The starting design, a helical minibinder of 89 residues, lay with its first two helices against an anti-sigma factor antagonist from an unclassified Rhodococcus. All structures and binding effects described here were computed, not measured.

Target: MSKTASTEPMLQVGIEHRTDGIAVLSVCGEIDITTAPVLVPYLRKVTIDNGDLVLDLTRVPFLGCTGMALFDSAASRVRRRNATLTTAAQPQVRHILHRTGLDTTLGCCDTVDDALAAARRIPN

Starting design: MSDLEKIVKIFEEELEAIEKFLKKYPDNEEAREIGKALYNFIKKQAKKLLKEYGKIENEEEIKKLKKLLEKLEKKDFLKDFKKLMKEFN

Structure prediction before any mutation:
Amino acid sequence: MSKTASTEPMLQVGIEHRTDGIAVLSVCGEIDITTAPVLVPYLRKVTIDNGDLVLDLTRVPFLGCTGMALFDSAASRVRRRNATLTTAAQPQVRHILHRTGLDTTLGCCDTVDDALAAARRIPN
Amino acid sequence: MSDLEKIVKIFEEELEAIEKFLKKYPDNEEAREIGKALYNFIKKQAKKLLKEYGKIENEEEIKKLKKLLEKLEKKDFLKDFKKLMKEFN
């Protein structure tokens, strides 16, 4: 009898392309080395040919070094295109991002609405 | 238990994990991208910490961080990764 229910841990990723030109990448679940492969193709998609990016990490309870590395890489790609990246995350995730200096790199905010507003206001 | 000591330990553990991960999935493009991103991130963080802590009296952890950075700087992550994949295959 096979255990085909190895669906945990699951990482759910979605992309919303807004009419104002901002893409919102939403992640639900834990981001670590075992779940990160699910995230990679979505990050490629929103960083290759897109304007401003908001990372919605408000449903990510844990962000490890792997996740930080991927988002740091994504931020570099977005900024090379003269676009803006902002991020919404839970307090415990924002604390870790602050400790590594990524809070400024990812433009951290409390809520998705704040991240959206921040993305609209970034000067050239 | 210093903040720097905790960070260095985390970096060492993550490097070990990614090396196991890459060996387990040698032909996986996503795994290669994750490995490259993680090595680059750790290298950036190590350089940043050395600048921030370079004049701090925690010499033992600074030495560990310098050794980690030397290992990362000596390795061309892309070259080492390709060599490992060829030898493994």

At the centre, binder Leu38, Phe41 and Ile42 gathered around target Cys65. To one side, binder Ile34 covered a nonpolar patch near target Pro37; to the other, Gln45 and Lys48 reached the backbone of target Thr100. Salt bridges to target Arg44, Asp72 and Arg99 lined the rim. Each design was made from the best so far, the incumbent.

The first design changed glutamate 33 to methionine and phenylalanine 41 to valine. Glu33 had touched target Val40 and paired with Arg44, while Phe41 had spanned target Cys65, Met68, Ala69, Asp72 and Leu102. The pair amounted to a large downgrade in predicted binding. No reliable pose emerged, but valine probably could not fill the space left by the ring.

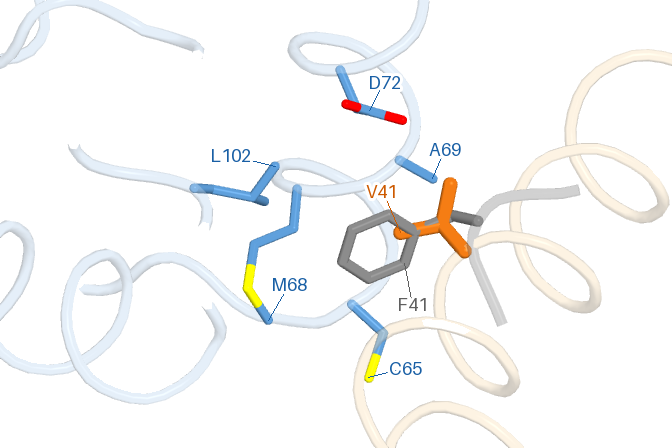
Phenylalanine 41 to valine, with the old side chain gray, the new one orange, and target Cys65, Met68, Ala69, Asp72 and Leu102 blue. Here and below, any dashes link polar atoms that lie close in one sampled model; some don't hold up in repeat predictions, and the text doesn't count them.

Next came isoleucine 18 to lysine, glutamate 29 to aspartate, alanine 37 to leucine and lysine 48 to proline. The old residues had met target Ile33, Arg44, Ala69 and Thr100, respectively. The computed call was a heavy loss, and the binder could not be placed with confidence. Proline, which disrupts helical hydrogen bonding, was one suspect among several.

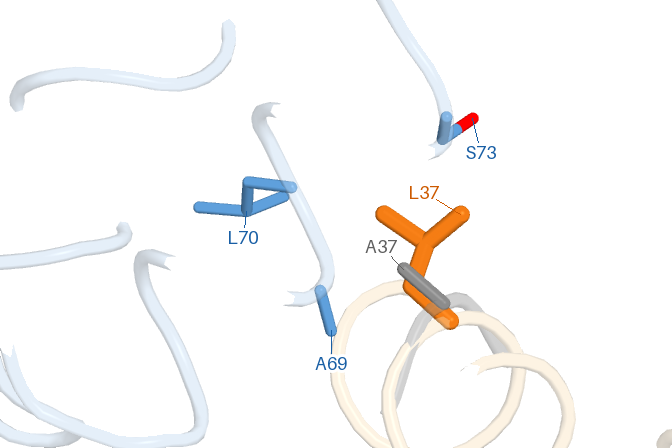
Alanine 37 to leucine, with target Ala69, Leu70 and Ser73.

Glutamate 30 to tyrosine was combined with leucine 38 to tyrosine. The glutamate had met target Pro37, Val40 and Arg44, the leucine target Cys65 and Ala69. This sequence was predicted to bind far more loosely. Its position was uncertain, though a bulky ring at 38 may have crowded the centre.

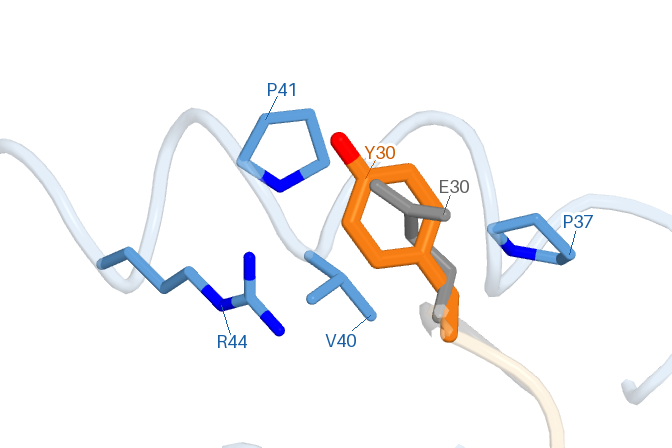
Glutamate 30 to tyrosine, with target Pro37, Val40, Pro41 and Arg44.

Another design changed glutamate 14 to leucine and leucine 38 to alanine. Both old residues had touched target Cys65, and the glutamate had hydrogen-bonded to target Thr66. Together the changes greatly weakened modelled binding and left no dependable pose. Shortening residue 38 plausibly opened a gap in the central packing.

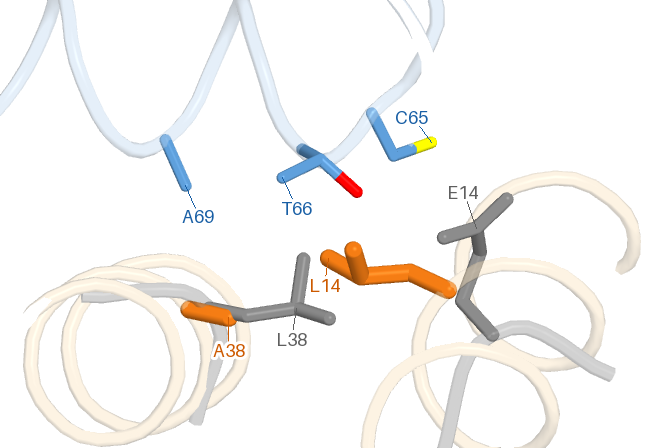
Glutamate 14 to leucine and leucine 38 to alanine, with target Cys65, Thr66 and Ala69.

Phenylalanine 21 to leucine, alanine 37 to isoleucine and lysine 48 to tryptophan followed. Phe21 had rested on target Ile33 and Pro37, Ala37 on target Ala69, and Lys48 had bonded to target Thr100. Predicted affinity rose, and this design became the incumbent. Leu21 kept only target Ile33, but Ile37 extended to target Leu70 and Trp48 lay across target Thr100 and Gly101. Binder Ile7 and Ala17 also joined the interface. Broader nonpolar coverage probably outweighed the contacts lost, though no single change could be credited.

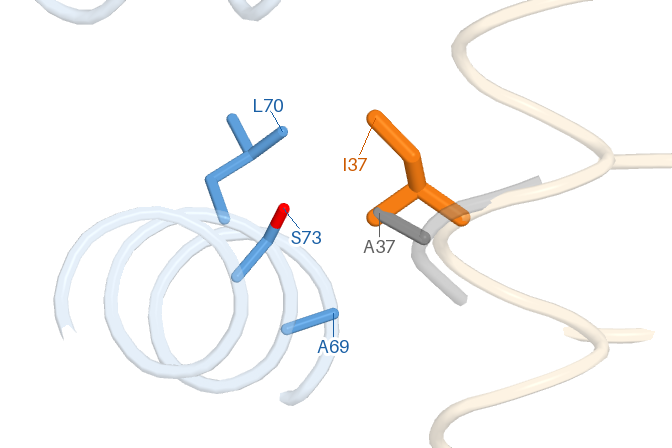
Alanine 37 to isoleucine, with target Ala69, Leu70 and Ser73.

The next design changed alanine 17 to lysine, leucine 21 to phenylalanine, and glutamates 30 and 33 to alanine. The first two had touched target Ile33; Glu30 had only grazed the surface, and Glu33 had paired with target Arg44. The set was a predicted downgrade. Lys17 found target Asp32 and Phe21 added target Thr34, but neither alanine held a contact. The new salt bridge perhaps failed to repay the old one and the packing lost by binder Ile37 and Leu38.

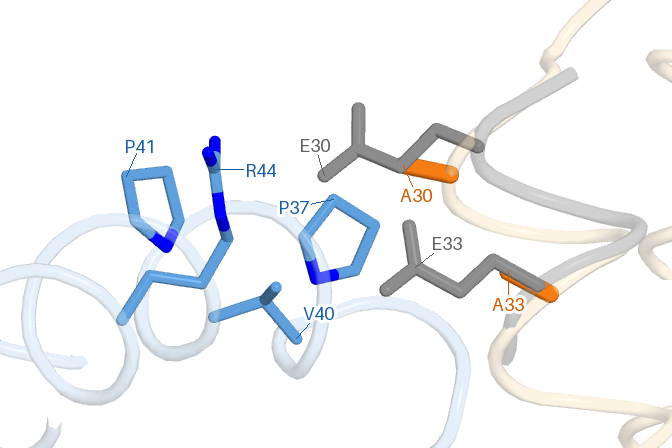
Glutamates 30 and 33 to alanine, with target Pro37, Val40, Pro41 and Arg44.

Phenylalanine 11 to glutamate came with isoleucine 34 to tyrosine and tryptophan 48 to glutamine. Phe11 had touched target Cys65, Ile34 target Ala36, Pro37 and Val40, and Trp48 target Thr100 and Gly101. The prediction was a severe loss, without a trustworthy pose. Making three packing residues more polar at once probably undermined the nonpolar face.

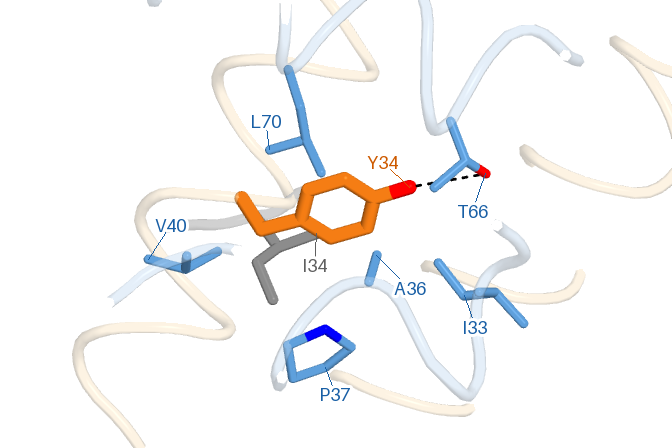
Isoleucine 34 to tyrosine, with target residues including Ala36, Pro37 and Val40.

Glutamate 14 to aspartate, isoleucine 42 to glutamate and lysine 44 to glutamine were tried together. Glu14 had met target Cys65 and Thr66, Ile42 target Cys65, and Lys44 target Asp72. The resulting sequence was expected to bind much more loosely. Although Asp14 added backbone hydrogen bonds, Gln44 lost the salt bridge and Glu42 pressed a charge against target Cys65. Stripping water from that carboxylate was probably costly.

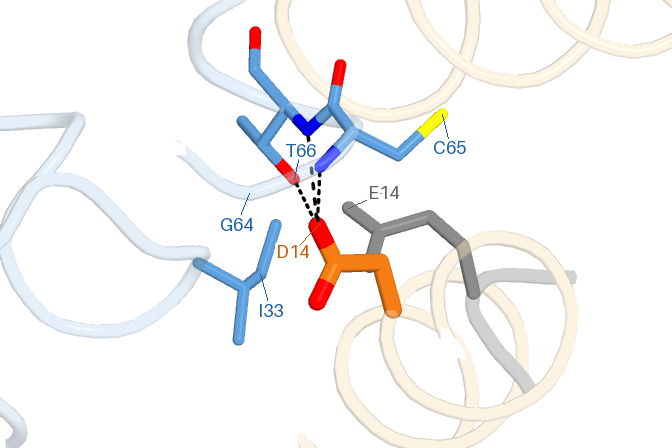
Glutamate 14 to aspartate, with target Ile33, Gly64, Cys65 and Thr66.

Then came lysine 6 to arginine, glutamate 14 to threonine, aspartate 80 to phenylalanine and phenylalanine 81 to leucine. Only Glu14 had steadily touched the target, at Cys65 and Thr66. The changes strengthened predicted binding, and all four were carried forward. Thr14 sat against target Cys65 without the former hydrogen bond. A compact, uncharged residue may have suited this spot, although the other changes could have acted through the binder's fold.

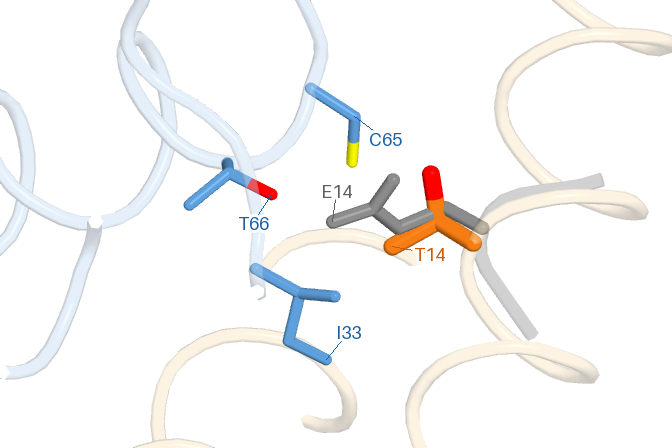
Glutamate 14 to threonine, with target Ile33, Cys65 and Thr66.

A further design changed aspartate 3 to glutamate, lysine 20 to glutamate, tryptophan 48 to arginine and isoleucine 56 to leucine. Asp3 had engaged target His95 and Arg99, and Trp48 target Thr100 and Gly101; the others had no lasting contact. Computed affinity fell below the incumbent's. Arg48 added backbone hydrogen bonds, but Glu3 released target His95, and binder Ile7 and Tyr53 lost target Ile96 and Arg99, respectively. This end apparently fitted less closely.

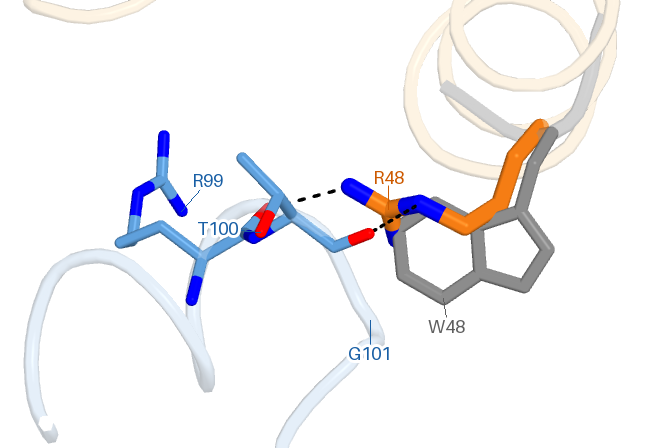
Tryptophan 48 to arginine, with target Arg99, Thr100 and Gly101.

Leucine 21 to tyrosine accompanied leucine 38 to glutamate and tyrosine 53 to phenylalanine. Both leucines had touched target Ile33, with Leu38 also reaching target Thr66 and Ala69, while Tyr53 had bonded to the backbone of target Arg99. The trio was a steep downgrade in modelled binding. Tyr21 added target Thr34, Phe53 lost the backbone bond, and Glu38 hydrogen-bonded to target Thr66, probably poor compensation for burying a charge.

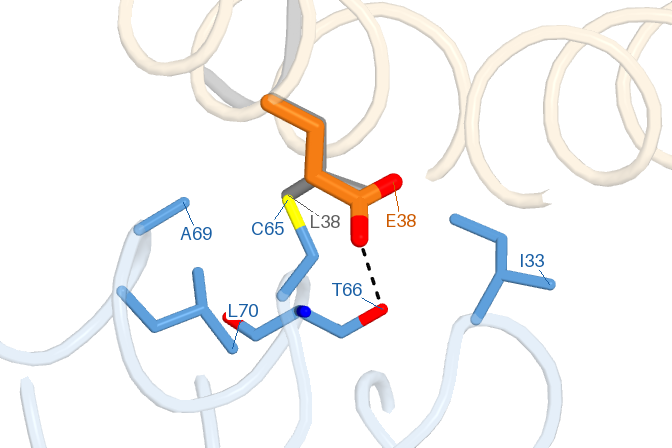
Leucine 38 to glutamate, with target residues including Ile33, Thr66 and Ala69.

Phenylalanine 11 to tryptophan and isoleucine 42 to phenylalanine enlarged two residues that had rested on target Cys65. The computed call was a large loss. Phe42 kept the contact, Trp11 only brushed the cysteine, and binder Ile7, Leu38 and Tyr53 lost interactions. The added bulk may have shifted the helices.

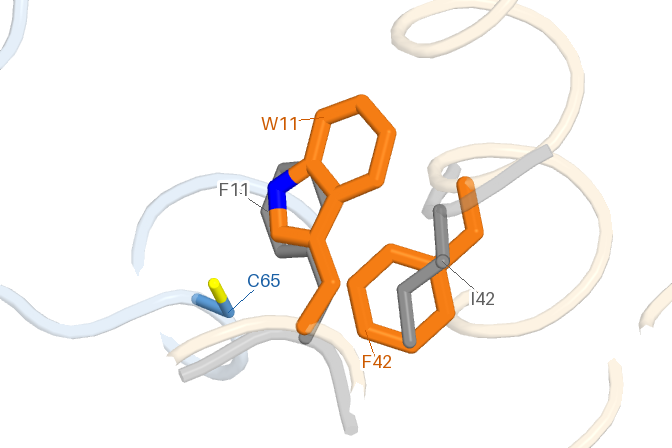
Phenylalanine 11 to tryptophan and isoleucine 42 to phenylalanine, with target Cys65.

Next were glutamate 33 to methionine, leucine 38 to methionine and tyrosine 53 to arginine. Glu33 had paired with target Arg44, Leu38 had met target Ile33, Thr66 and Ala69, and Tyr53 had leaned on target Arg99. This sequence was predicted to bind far less tightly. Met38 kept the leucine's partners, but Met33 traded the salt bridge for target Val40, and Arg53 stood near the like charge of target Arg99. Poorer electrostatics seemed the likeliest cause.

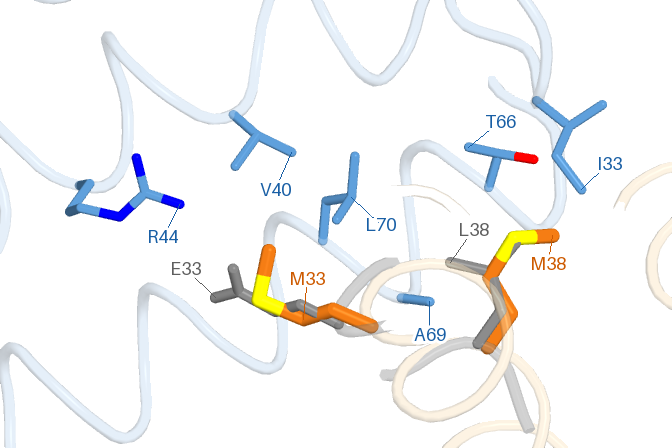
Leucine 38 and glutamate 33 to methionine, with target residues including Ile33, Val40, Arg44 and Thr66.

Isoleucine 10 to valine, leucine 21 to serine and glutamine 45 to isoleucine replaced residues that had met target Cys65, Ile33 and the Thr100 backbone, respectively. The changes weakened predicted binding. Ile45 exchanged a hydrogen bond for packing against target Thr100 and Leu102, while Val10 and Ser21 scarcely reached their partners. Binder Ala17 and Leu38 also left target Ile33, and uncovering it probably contributed.

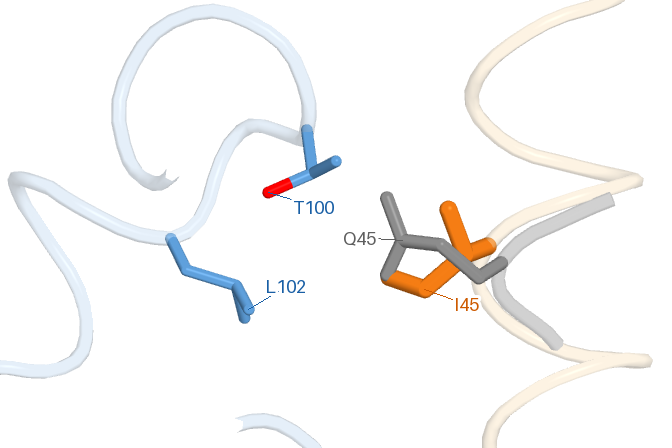
Glutamine 45 to isoleucine, with target Thr100 and Leu102.

Isoleucine 18 to methionine was paired with asparagine 40 to arginine. Ile18 had grazed target Ile33, and Asn40 had held no contact. Predicted affinity increased over the incumbent's, and both changes were kept. Neither new residue engaged more than its predecessor; elsewhere, binder Ile10 gained target Gly64 and Leu38 lost target Ala69. The contacts did not explain the gain.

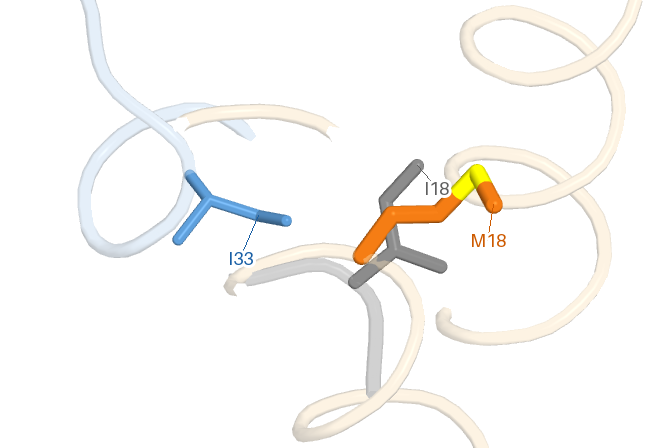
Isoleucine 18 to methionine, with target Ile33.

Another design changed aspartate 3 to glutamate, alanine 31 to leucine and leucine 78 to phenylalanine. Only Asp3 had held the target, through His95 and Arg99. The combination was a downgrade in expected binding. Leu31 skimmed target Pro37, Phe78 made no lasting contact, and Glu3 kept its salt bridge but again lost target His95. The repetition suggested that the shorter acid fitted better, though the change was never tested alone.

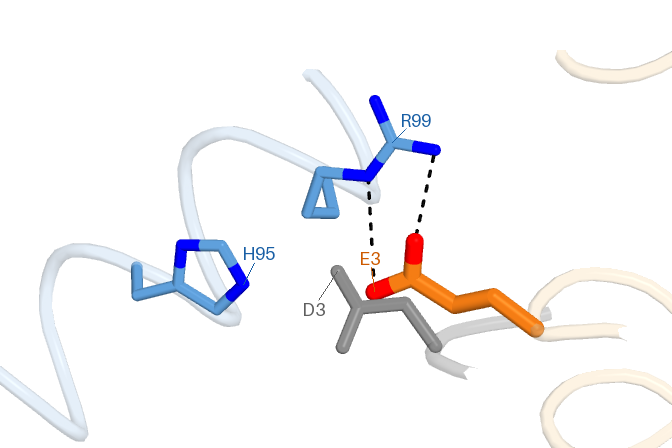
Aspartate 3 to glutamate, with target His95 and Arg99.

Isoleucine 62 to valine and lysine 75 to glycine altered the binder's third helix and a loop, at sites without steady target contact. The predicted call was a loss. The new residues also stayed clear, while binder Leu38 gained target Cys65 and Ala17 lost target Ile33. These shifts offered no clear explanation; a looser fold was one possibility.

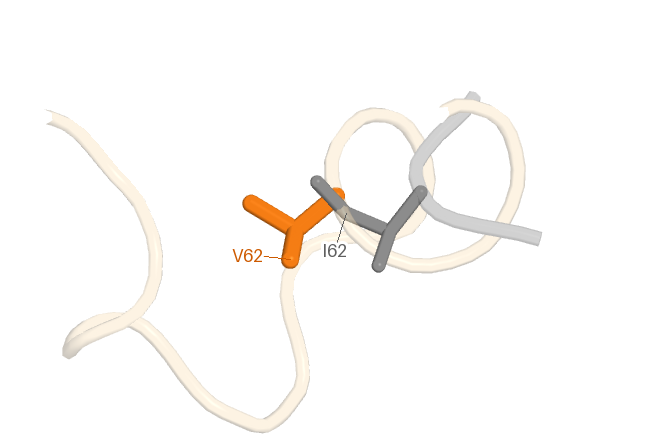
Isoleucine 62 to valine, with no target residue near enough to draw.

The best design overall was therefore the one that introduced Met18 and Arg40, on top of Leu21, Ile37 and Trp48 and then Arg6, Thr14, Phe80 and Leu81. Its interface was modelled with confidence, and it was predicted to bind far better than the starting design.

Final design: MSDLERIVKIFEETLEAMEKLLKKYPDNEEAREIGKILYRFIKKQAKWLLKEYGKIENEEEIKKLKKLLEKLEKKDFLKFLKKLMKEFN

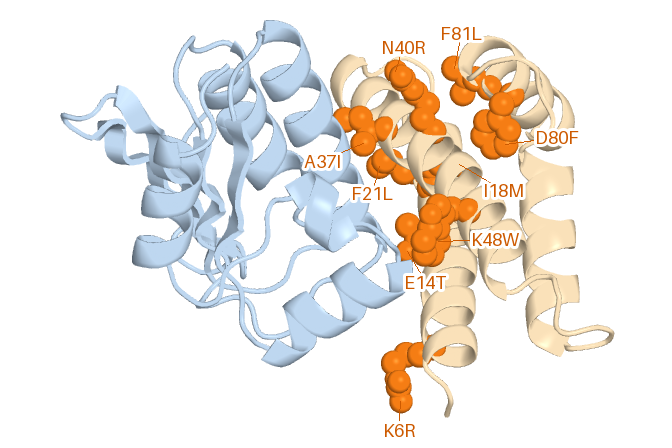
The final complex, with the target pale blue, the binder pale orange and side chains that differ from the start as orange spheres.

The predictions favored a closely fitted, uncharged centre, with binder Ile10, Phe11, Thr14, Phe41 and Ile42 surrounding target Cys65. Beside it they favored aliphatic side chains: Ala17, Leu21 and Leu38 over target Ile33, Ile34 on target Ala36, Pro37 and Val40, and Ile37 on target Ala69 and Leu70. At the other end, aromatic Trp48 covered target Thr100 and Gly101, Tyr53 rested on target Arg99, and the amide of Gln45 bonded to the target's backbone. The preferred rim matched charges, with Asp3 facing target His95 and Arg99, Glu33 facing target Arg44, and Lys44 facing target Asp72.

Because changes always came in groups, each preference remained an inference. The predictions disfavored designs with acids at binder positions 11, 38 or 42, extra bulk at 11 and 42, small residues at 21, 38 or 41, a broken rim salt bridge, or an arginine at 53 beside target Arg99. Added hydrogen bonds did not rescue designs that gave up nonpolar packing.